Scientist: The target is 4-carboxymuconolactone decarboxylase from Deinococcus, an enzyme from a family that helps bacteria break down aromatic compounds. The chain shown may be only one domain of it.
Target sequence: MSEQLERGKRKRAQVMGQEYVDRAFSGDPEAFGADYQRFLTEYAWGAAWGRGNLTDRERHMVTLGILAALGRERELEGHVRATRNTGVSARDLSDVLHQVAIYAGVPAGLSGFTIAKRVLEEQE
The binder is an antibody Fv, with heavy chain HC and light chain LC, each numbered straight along its own chain.
Starting sequences: VH: EVQLQQSGPGLVKPSQTLSLTCAISGDSVDSTSRGWNWIRQSPSRGLEWLGRTFYRKYWLNDYAVSVKSRITINPDTSKNQFSLQLNSVTPEDTAVYYCARRSREKTKDGTRRRMDVWGQGTMVTVSS VL: QAVVTQPASVSGSPGQSITISCTGTSSDVLEFKYVSWYQQHPGKAPKLIIYEVSKRASGISYRFSGSKSGNTASLTISGLQAEDEANYYCSSFFQKMSFGGGTKVTVL

Here is the predicted structure of the unmutated complex.
């Protein structure tokens, strides 16, 4: 069992929540895509998120901006839910989406706001 | 009628884990329009929100910063209840503990959000 | 996370109106979006009076009203009665909840 995989699972749980991690690993470990979940957990969560220079809050704002700019709406939705774990406030998220509107286009910003508003209001 | 019934020991020794349970009748712990909260009250700190668990596509938690390192709130859908566990308690954790439901209900005038149902309270003393 | 502050006590004579303030200390106005008020008599659980700034909970007298201006919310009790003597707490909610320190209302 890889030390990077276990570090990745812990970081992913800290950021996205343990239930999210449990669901990601709930299937047959030999099914198509199971090794991709291990790869994702090792390298995204264990390596990239495991770097120390940016805080989890700062790294999450970068991630949110990229997902919104690329139109990754399902992933953006999950990461907006996760802001409660990383300290990204609703005010921070608004500033991120304004930045997206300037550098990736107003429609990307608007789509990001629509998703963020829905997700945050569901948690209220 | 929705009711919240608390249970759990009223005396806990320092360094041990405080465990309480809140049983729900008249509602479902996995309803997507609810939040299930723990609050405590002491003379020195007044009312203090500790955290919540709630279901939106999957189970989510929010915890107060002051207890985040020590607290766990879990649902139990088979028993229709939710629990509080607070690790490594000290006498400063002595308080009356309440569970409470927050509702999110859609009406013709918009969505209503309120913490409208409270448990009876459980006095927990942390002492040798 | 936002902290909300209340005066420690407020008093009034029967039949008068009193107002309790609840001020958010955070500059993040979204953290002061959903203000609620609770009444608590000694030995009892808090009882919701007002939610979403100004909406009365079920069964709550019209003598209770709520309002907000800027980051200060207010609970007004008109026609003050002896049974209104209690502690009153405001709260704010956005993902996380904060309670004020409470205000003891004394009916003179």
């Amino acid at each position: 069992m890889s030390e990077q995989l276990e570090r990745g699972k812990r970081k992913r749980a800290q950021v996205m929540g343990q239930e999210y991690v449990d669901r990601a690993f709930s299937g047959d470990p030999e099914a198509f895509g199971a090794d991709y979940q291990r790869f994702l957990t090792e390298y995204a969560w264990g390596a990239a998120w495991g770097r120390g220079n940016l805080t989890d809050r700062e790294r999450h704002m970068v991630t949110l901006g990229i997902l919104a700019a690329l139109g990754r709406e399902r992933e953006l939705e999950g990461h907006v839910r996760a802001t409660r774990n990383t300290g990204v406030s609703a005010r921070d998220l608004s500033d991120v989406l304004h930045q997206v509107a300037i550098y990736a286009g107003v429609p990307a910003g608007l789509s990001g706001f629509t998703i963020a508003k829905r997700v945050l209001e569901e948690q209220e | 009628e929705v009711q919240l019934q608390q249970s759990g020991p009223g005396l806990v020794k320092p360094s041990q884990t405080l465990s309480l349970t809140c049983a729900i009748s008249g509602d479902s712990v996995d309803s997507t329009s609810r939040g299930w909260n723990w609050i405590r009250q002491s003379p020195s700190r007044g009312l203090e929100w500790l955290g919540r668990t709630f279901y939106r596509k999957y189970w989510l938690n929010d915890y107060a910063v002051s207890v985040k390192s020590r607290i766990t709130i879990n649902p139990d859908t088979s028993k229709n209840q939710f629990s509080l566990q607070l690790n490594s308690v000290t006498p400063e954790d002595t308080a009356v503990y309440y569970c409470a439901r927050r509702s999110r209900e859609k009406t013709k005038d918009g969505t209503r959000r309120r913490m409208d149902v409270w448990g009876q309270g459980t006095m927990v003393t942390v002492s040798s | 996370q936002a902290v909300v502050t209340q005066p420690a006590s407020v008093s009034g004579s029967p039949g008068q109106s009193i107002t309790i303030s609840c001020t958010g200390t955070s500059s993040d106005v979204l953290e002061f979006k959903y203000v609620s008020w609770y009444q608590q008599h000694p030995g009892k659980a808090p009882k919701l009076i007002i939610y979403e700034v100004s909406k009365r909970a079920s069964g709550i007298s019209y003598r209770f009203s709520g309002s907000k201006s800027g980051n200060t919310a207010s609970l007004t009790i008109s026609g003050l009665q002896a049974e209104d003597e209690a502690n009153y707490y405001c709260s704010s909610f956005f993902q996380k909840m904060s309670f004020g320190g409470g205000t003891k209302v004394t009916v003179l």
Where does it sit, and how firm is any of this?

Colleague: Mostly on helices, around the target's Glu19 and Arg23, its Thr83 to Arg91 stretch, and its tail from Lys117 to Glu124. The surface is highly charged, with acidic and arginine patches side by side. In the starting model, HC CDR-H2 covers Glu19, Arg23 and Arg84, while CDR-H3 and the LC loops gather around Glu124, Ala90 and Arg91. Every verdict on binding here is read from predicted structures; none comes from a measurement.

Scientist: Trial 1 is HC p.Leu60Gly/p.Arg102Lys. Leu60, in CDR-H2, rests against the target's Arg84; Arg102, in CDR-H3, only grazes Glu124. What consequence do you predict for target engagement?

Colleague: Probably much weaker engagement, so the starting design stays the best design so far. Neither new residue is placed with confidence. Glycine has no side chain to cover Arg84, which may contribute, but the two swaps can't be separated.

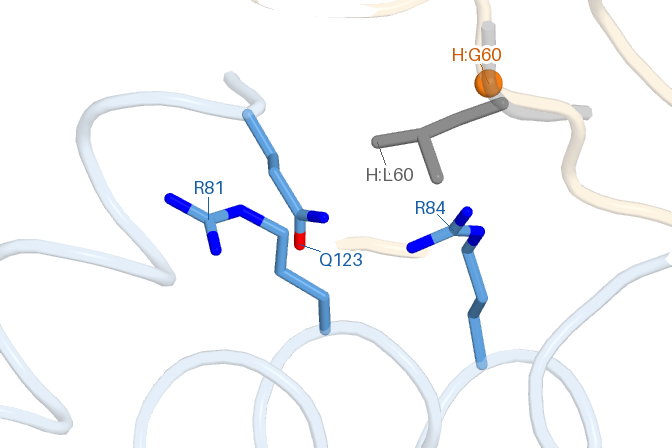
HC p.Leu60Gly in close-up, with the old side chain in gray, the new residue in orange and the target's Arg81, Arg84 and Gln123 in blue. Here and below, any dashes link polar atoms that lie close in one sampled model; the text goes by what most predictions agree on, which may be fewer bonds.

Scientist: Trial 2 is LC p.Val29Tyr/p.Gln95Arg. Val29, in CDR-L1, has slight contact with the target's Arg91. Gln95, in CDR-L3, lightly touches Thr83, Arg84, Leu120 and Gln123. What verdict would you give?

Colleague: Favorable; predicted binding goes up, and both swaps are carried forward. Tyr29 now lies against Ala90 and Arg91. Arg95 hydrogen-bonds to Thr83 and to the backbone of Val88, and covers Thr83 and Arg84. A likely reason is that both side chains are larger and reach more of the target.

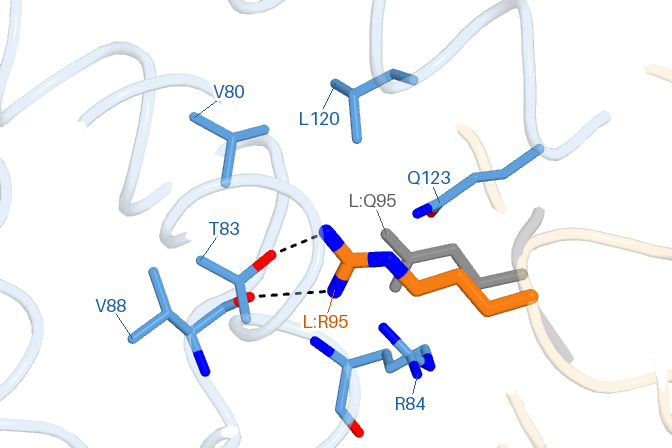
LC p.Gln95Arg in close-up, with the target's Val80, Thr83, Arg84, Val88, Leu120 and Gln123.

Scientist: Trial 3 is HC p.Arg52Asp/LC p.Ser27Val/LC p.Tyr29Met. Arg52, in CDR-H2, hydrogen-bonds to the backbone of the target's Gln123. In CDR-L1, Ser27 bonds to Arg91 through its own backbone, and Tyr29 covers Ala90 and Arg91. How does this compare with the best design so far?

Colleague: It probably underperforms by a wide margin, so all three swaps are dropped. The model gives no trustworthy placement for any of them. Asp52 reverses a charge near the target's acidic tail, a plausible source of repulsion, though the blame can't be divided.

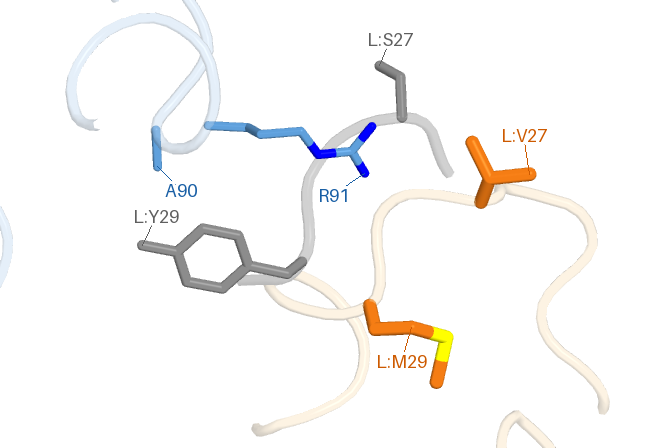
LC p.Tyr29Met and p.Ser27Val in close-up, the variant laid onto the earlier design's pose, with the target's Ala90 and Arg91.

Scientist: Trial 4 is HC p.Asn61Asp/LC p.Asp28His. Asn61, in CDR-H2, bonds to the target's Arg84 through its backbone. Asp28, in CDR-L1, lies against Ser89 and Ala90 and hydrogen-bonds to the backbone of Ala90. Does this improve binding, or is it a liability?

Colleague: It's a predicted liability, and the best design so far is unchanged. Asp61 only skims Arg84. His28 touches Ala90 and Arg91 but loses the hydrogen bond, which may be part of the cost. HC Trp59 also comes away from Glu19, and LC Tyr29 from Arg91.

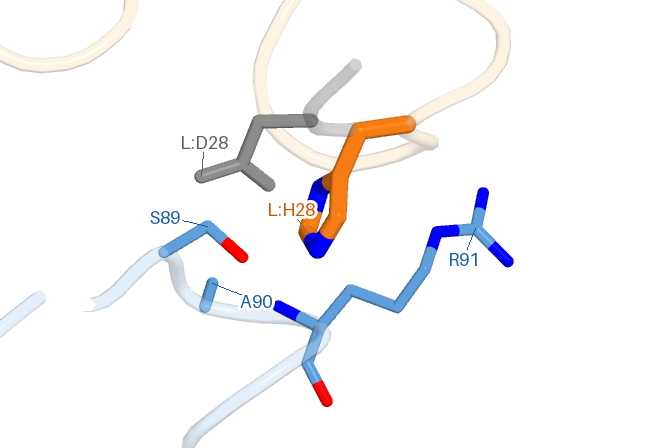
LC p.Asp28His in close-up, with the target's Ser89, Ala90 and Arg91.

Scientist: Trial 5 is HC p.Tyr58Lys/LC p.Asp28Leu. Tyr58, in CDR-H2, lies over the target's Tyr20 and Arg23; Asp28 still has its Ser89 and Ala90 contacts. Is this bad news for binding?

Colleague: Yes, the prediction is bad news, and neither swap is kept. Lys58 gains a salt bridge with Glu19, but Leu28 merely brushes Arg91, and HC Trp59 loses its hold on Glu19. One new salt bridge probably doesn't repay the loss of tyrosine's ring and aspartate's hydrogen bond.

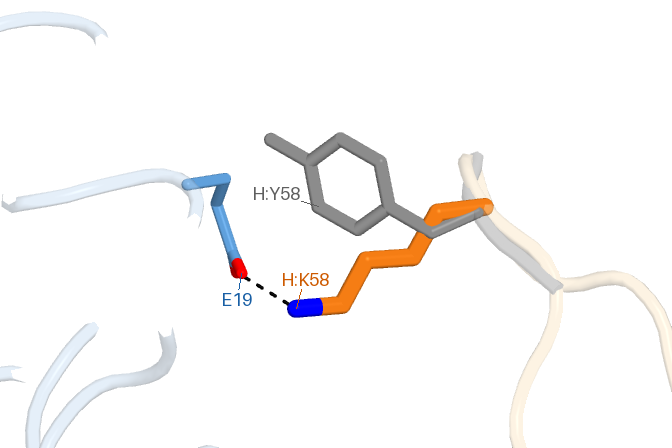
HC p.Tyr58Lys in close-up, the old binder laid onto the new pose, with the target's Glu19.

Scientist: Trial 6 is HC p.Tyr58Arg/p.Arg104Lys. Tyr58 covers Tyr20 and Arg23 as before. Arg104, in CDR-H3, hydrogen-bonds to the backbone of the target's Glu121 and forms a salt bridge with Glu124. Would this variant be preferred over the best design so far?

Colleague: No, the reference is predicted to bind better, and it stays in place. Lys104 keeps both of arginine's contacts. Arg58 hydrogen-bonds to Tyr20 but sits near Arg23 and Arg81, where like charges probably repel. Trp59 loses Glu19 here too.

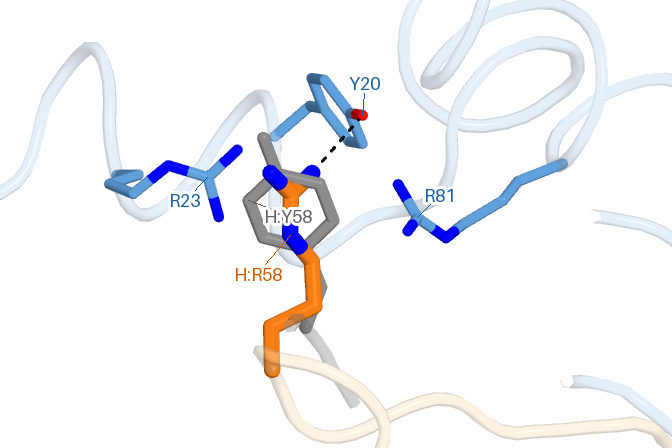
HC p.Tyr58Arg in close-up, with the target's Tyr20, Arg23 and Arg81.

Scientist: Trial 7 is HC p.Tyr58Gln/p.Arg104Asn, at the same two positions with the same starting contacts. What do you predict for target engagement?

Colleague: Probably weaker engagement, so both residues revert. Gln58 shifts to Glu19 and leaves Tyr20 and Arg23. Asn104 reaches the backbone of Glu124 but, being uncharged, can't keep the salt bridge, a plausible part of the loss.

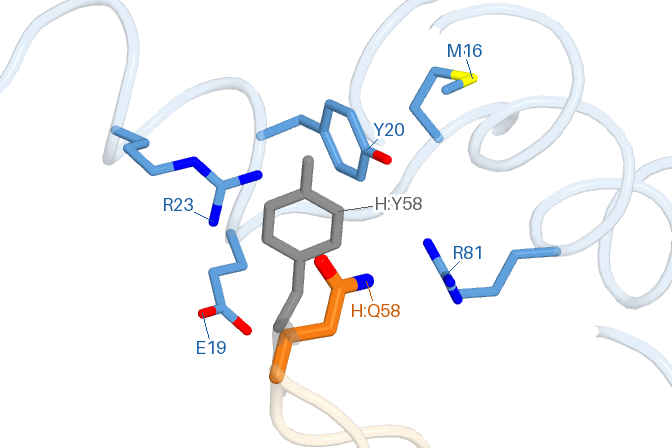
HC p.Tyr58Gln in close-up, with the target's Met16, Glu19, Tyr20, Arg23 and Arg81.

Scientist: Trial 8 is HC p.Leu60Ile/LC p.Tyr29Val. Leu60 rests against the target's Arg81 and Arg84, and Tyr29 against Ala90 and Arg91. Your verdict?

Colleague: Unfavorable; predicted binding goes down, and the swaps are set aside. Ile60 keeps leucine's contacts, so those don't explain the drop. Val29 hardly meets Arg91. Elsewhere, Trp59 leaves Glu19 and HC Arg104 loses the backbone of Glu121. Which swap is responsible remains open.

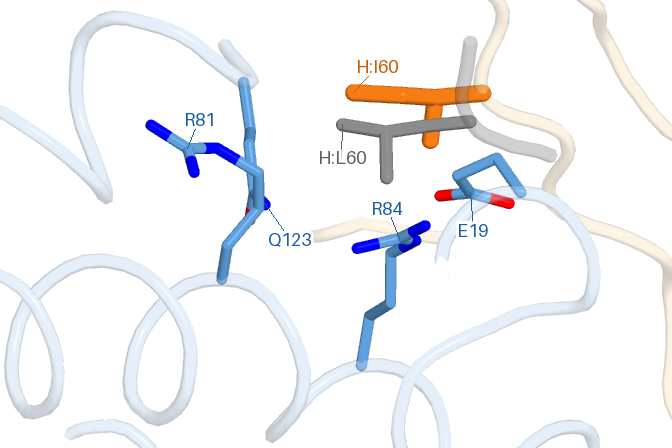
HC p.Leu60Ile in close-up, with the target's Glu19, Arg81, Arg84 and Gln123.

Scientist: Trial 9 is HC p.Trp59Phe/HC p.Arg113His/LC p.Arg95Lys. Trp59, in CDR-H2, lies on the target's Glu19 and bonds to it through its backbone. Arg113, in CDR-H3, forms a salt bridge with Glu124. Arg95 holds Thr83, Arg84 and the backbone of Val88. How does the variant compare?

Colleague: It probably underperforms the best design so far, and by a lot, so that design stands. None of the three new residues gets a reliable position. Lysine keeps the charge at LC 95 but has fewer hydrogen-bonding groups than arginine, which may matter; the other two swaps could matter as much.

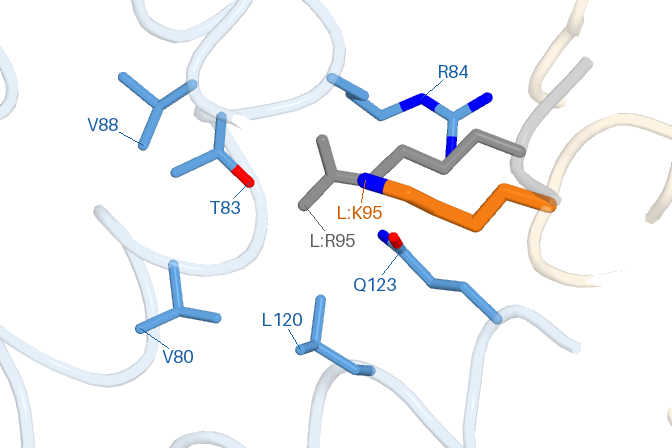
LC p.Arg95Lys in close-up, with the target's Val80, Thr83, Arg84, Val88, Leu120 and Gln123.

Scientist: Trial 10 is HC p.Val29Ile/HC p.Phe54Thr/LC p.Tyr34Phe. Val29, in CDR-H1, has no lasting target contact. Phe54, in CDR-H2, covers the target's Gln123, and Tyr34, in CDR-L1, covers Glu124. Improvement or liability?

Colleague: A predicted improvement, and all three swaps are carried forward. Ile29 and Thr54 make no stable contact, while Phe34 still covers Glu124. HC Leu60 gains Glu19, LC Leu30 gains Leu120, and LC Lys33 gains a salt bridge with Glu124. Against that, HC Arg52, Arg56 and Lys57 each lose a polar contact. The contacts don't clearly explain the net gain.

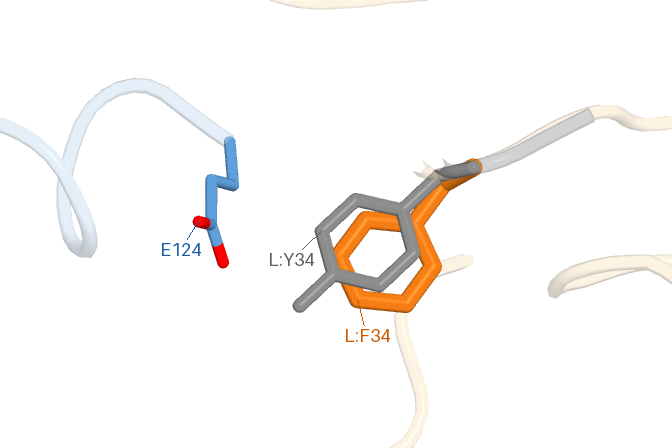
LC p.Tyr34Phe in close-up, with the target's Glu124.

Scientist: Trial 11 is HC p.Tyr58Arg/LC p.Phe93Asn. Tyr58 now lies against the target's Glu19 and Arg23 and hydrogen-bonds to Tyr20. Phe93, in CDR-L3, lies against Glu124. Is this bad news?

Colleague: Yes, predicted binding falls, and the trial 10 design remains the best design so far. Arg58 is left facing Arg23, like charge to like charge, and Asn93 has only faint contact with Gln123 and Glu124. Repulsion at HC 58 and the lost ring at LC 93 may both contribute.

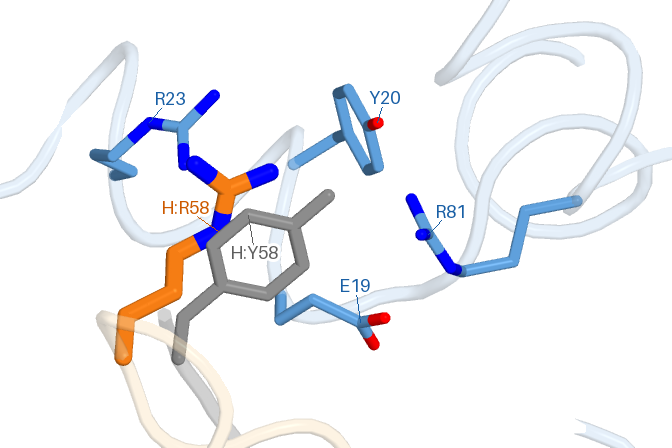
HC p.Tyr58Arg in close-up, with the target's Glu19, Tyr20, Arg23 and Arg81.

Scientist: Trial 12 is HC p.Asn61Tyr/LC p.Asp28Ile/LC p.Lys33Asn. Asn61 scarcely meets the target's Arg84. Asp28 hydrogen-bonds to the backbone of Ala90, and Lys33, in CDR-L1, forms a salt bridge with Glu124. Would this variant be preferred?

Colleague: No, the reference is predicted to bind far better, so none of these is kept. The whole pose shifts. Tyr61 and Asn33 find no stable partner, and Ile28 just grazes Arg91. HC Arg113 also loses its salt bridge with Glu124. Losing charged and polar anchors probably hurts, but no single swap can be blamed.

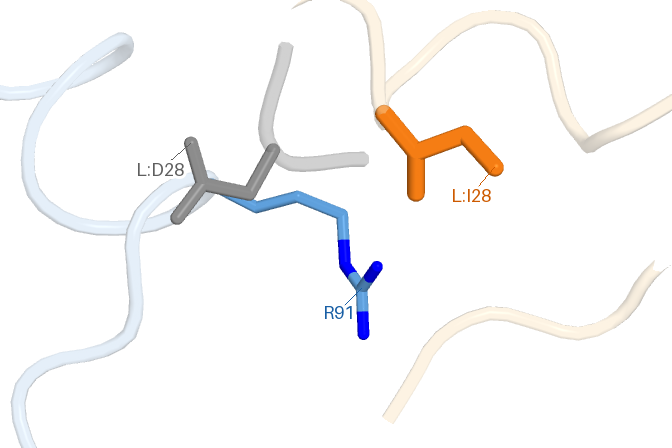
LC p.Asp28Ile in close-up, the old binder laid onto the new pose, with the target's Arg91.

Scientist: Trial 13 is HC p.Tyr58Phe/LC p.Tyr29Val. Tyr58 has its Glu19, Tyr20 and Arg23 contacts, and Tyr29 lies against the target's Arg91. What do you predict?

Colleague: Probably no change in engagement, so the best design so far is retained. Phe58 still covers Glu19, Tyr20 and Arg23 without the hydrogen bond. Val29 has no stable contact, and LC Asp28 no longer rests on Ser89 and Ala90. This suggests the ring at HC 58 matters more than its hydroxyl, though a paired swap can hide opposing effects.

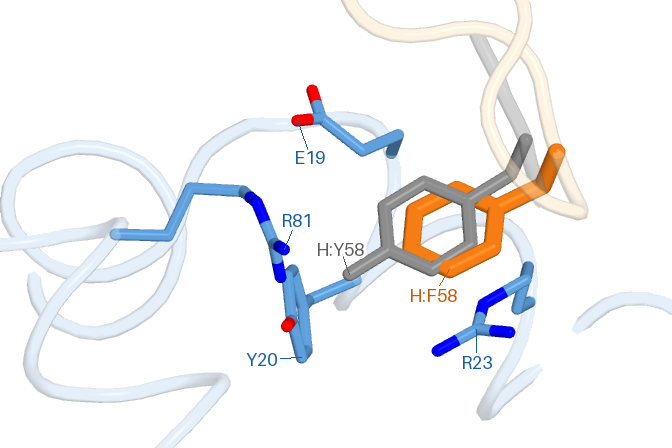
HC p.Tyr58Phe in close-up, with the target's Glu19, Tyr20, Arg23 and Arg81.

Scientist: Trial 14 is LC p.Leu30Ile/p.Arg95Tyr. Leu30, in CDR-L1, lies against the target's Ala90 and Leu120. Arg95 hydrogen-bonds to Thr83, Gln123 and the backbone of Val88, and also pairs backbone to backbone with Gln123. What verdict?

Colleague: Unfavorable; predicted binding drops sharply, and both originals stay. Neither new residue is confidently placed. Tyrosine lacks arginine's charge and most of its hydrogen-bonding capacity, a likely factor, with Ile30's share unknown.

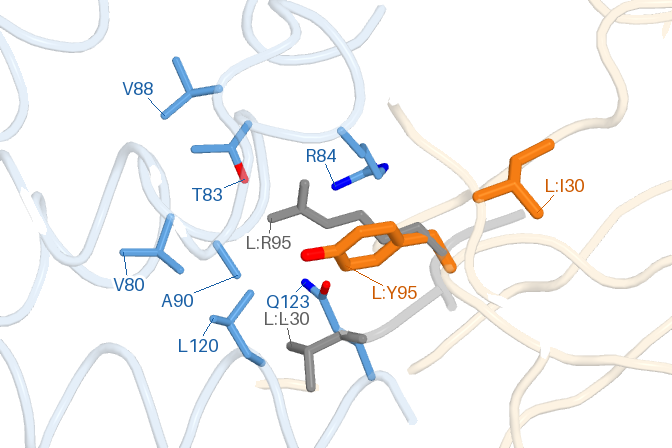
LC p.Arg95Tyr and p.Leu30Ile in close-up, with the target's Val80, Thr83, Arg84, Val88, Ala90, Leu120 and Gln123.

Scientist: Trial 15 is HC p.Arg102Tyr/LC p.Phe94Trp. Arg102 hydrogen-bonds to the backbone of the target's Glu124. Phe94, in CDR-L3, covers Leu120, Gln123 and Glu124. How does it compare?

Colleague: It probably underperforms the best design so far, which is left as it is. Yet Tyr102 keeps its bond and also covers Glu124, while Trp94 keeps its neighbors and adds a hydrogen bond to the backbone of Leu120. The contacts don't explain the decline.

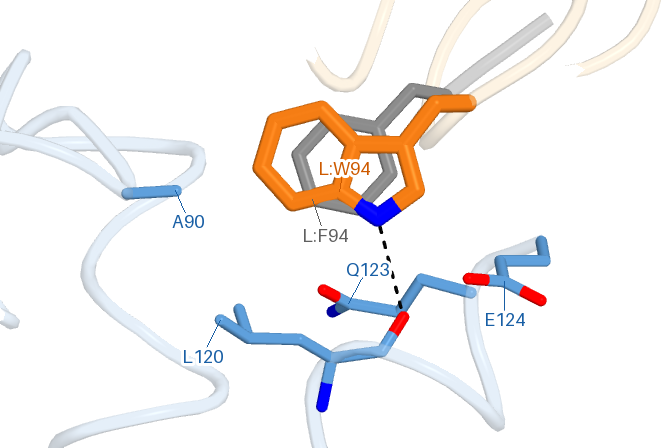
LC p.Phe94Trp in close-up, with the target's Ala90, Leu120, Gln123 and Glu124.

Scientist: Trial 16 is LC p.Leu30Tyr/p.Phe34Trp. Leu30 lies against the target's Ala90 and Leu120, and Phe34 against Glu124. Improvement or liability?

Colleague: A predicted improvement, and both swaps are adopted. Tyr30 keeps its neighbors and adds Glu124; Trp34 covers Glu124 and hydrogen-bonds to it. Larger aromatic side chains with polar groups probably suit this mixed surface, though the two gains can't be told apart.

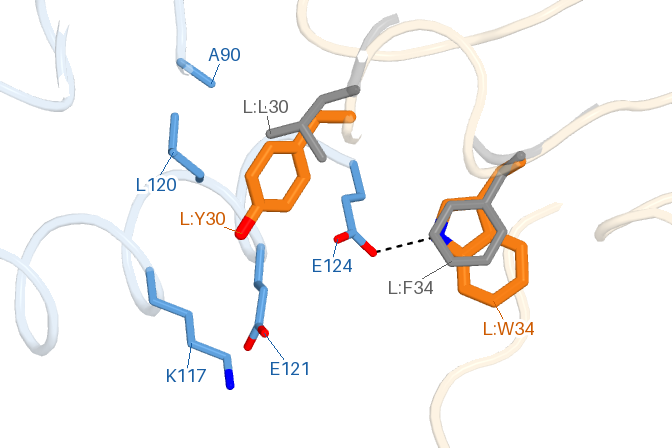
LC p.Leu30Tyr and p.Phe34Trp in close-up, with the target's Ala90, Lys117, Leu120, Glu121 and Glu124.

Scientist: Which design finishes as the overall best?

Colleague: The one from trial 16, predicted to be far better than the start, with moderate confidence in its interface.
Final sequences: VH: EVQLQQSGPGLVKPSQTLSLTCAISGDSIDSTSRGWNWIRQSPSRGLEWLGRTTYRKYWLNDYAVSVKSRITINPDTSKNQFSLQLNSVTPEDTAVYYCARRSREKTKDGTRRRMDVWGQGTMVTVSS VL: QAVVTQPASVSGSPGQSITISCTGTSSDYYEFKWVSWYQQHPGKAPKLIIYEVSKRASGISYRFSGSKSGNTASLTISGLQAEDEANYYCSSFFRKMSFGGGTKVTVL

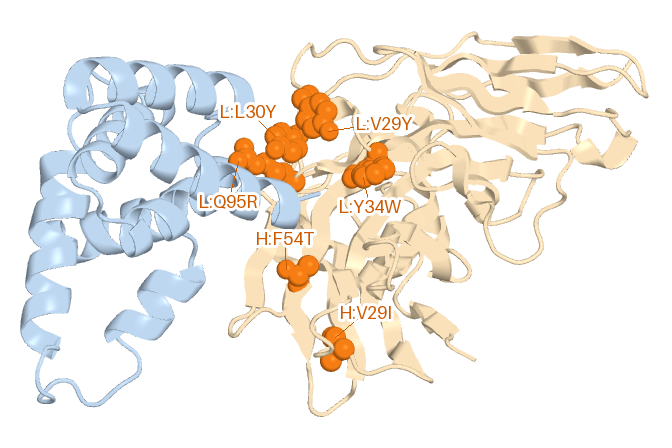
The whole final complex, with the target in pale blue, the binder in pale orange and the side chains that differ from the start as orange spheres.

Scientist: So what does this target want from a binder?

Colleague: The predictions favor an aromatic ring at HC 58, over Glu19 and Arg23: lysine, arginine and glutamine all come out worse in their pairings, while phenylalanine holds level. At LC 95 they favor arginine, since lysine and tyrosine both appear in sharply worse sets. Around Glu124 they favor broad aromatics at LC 30 and 34, phenylalanine at LC 93, and positive charge at HC 113 and LC 33. At LC 28, aspartate looks best: histidine, leucine and isoleucine each lose its hydrogen bond to Ala90's backbone, always alongside another swap. Leucine is the safer choice at HC 60.

Scientist: And what should be avoided?

Colleague: Positive charge at HC 58 near Arg23, and loss of the charged or polar anchors by Glu124 and Ala90. Extra size isn't a rule either, because the set with tryptophan at LC 94 fares worse despite added contacts. LC 29 is unsettled: tyrosine arrives with a gain, yet valine later appears in a neutral pair. Most swaps come in groups, so these are leanings to test one position at a time.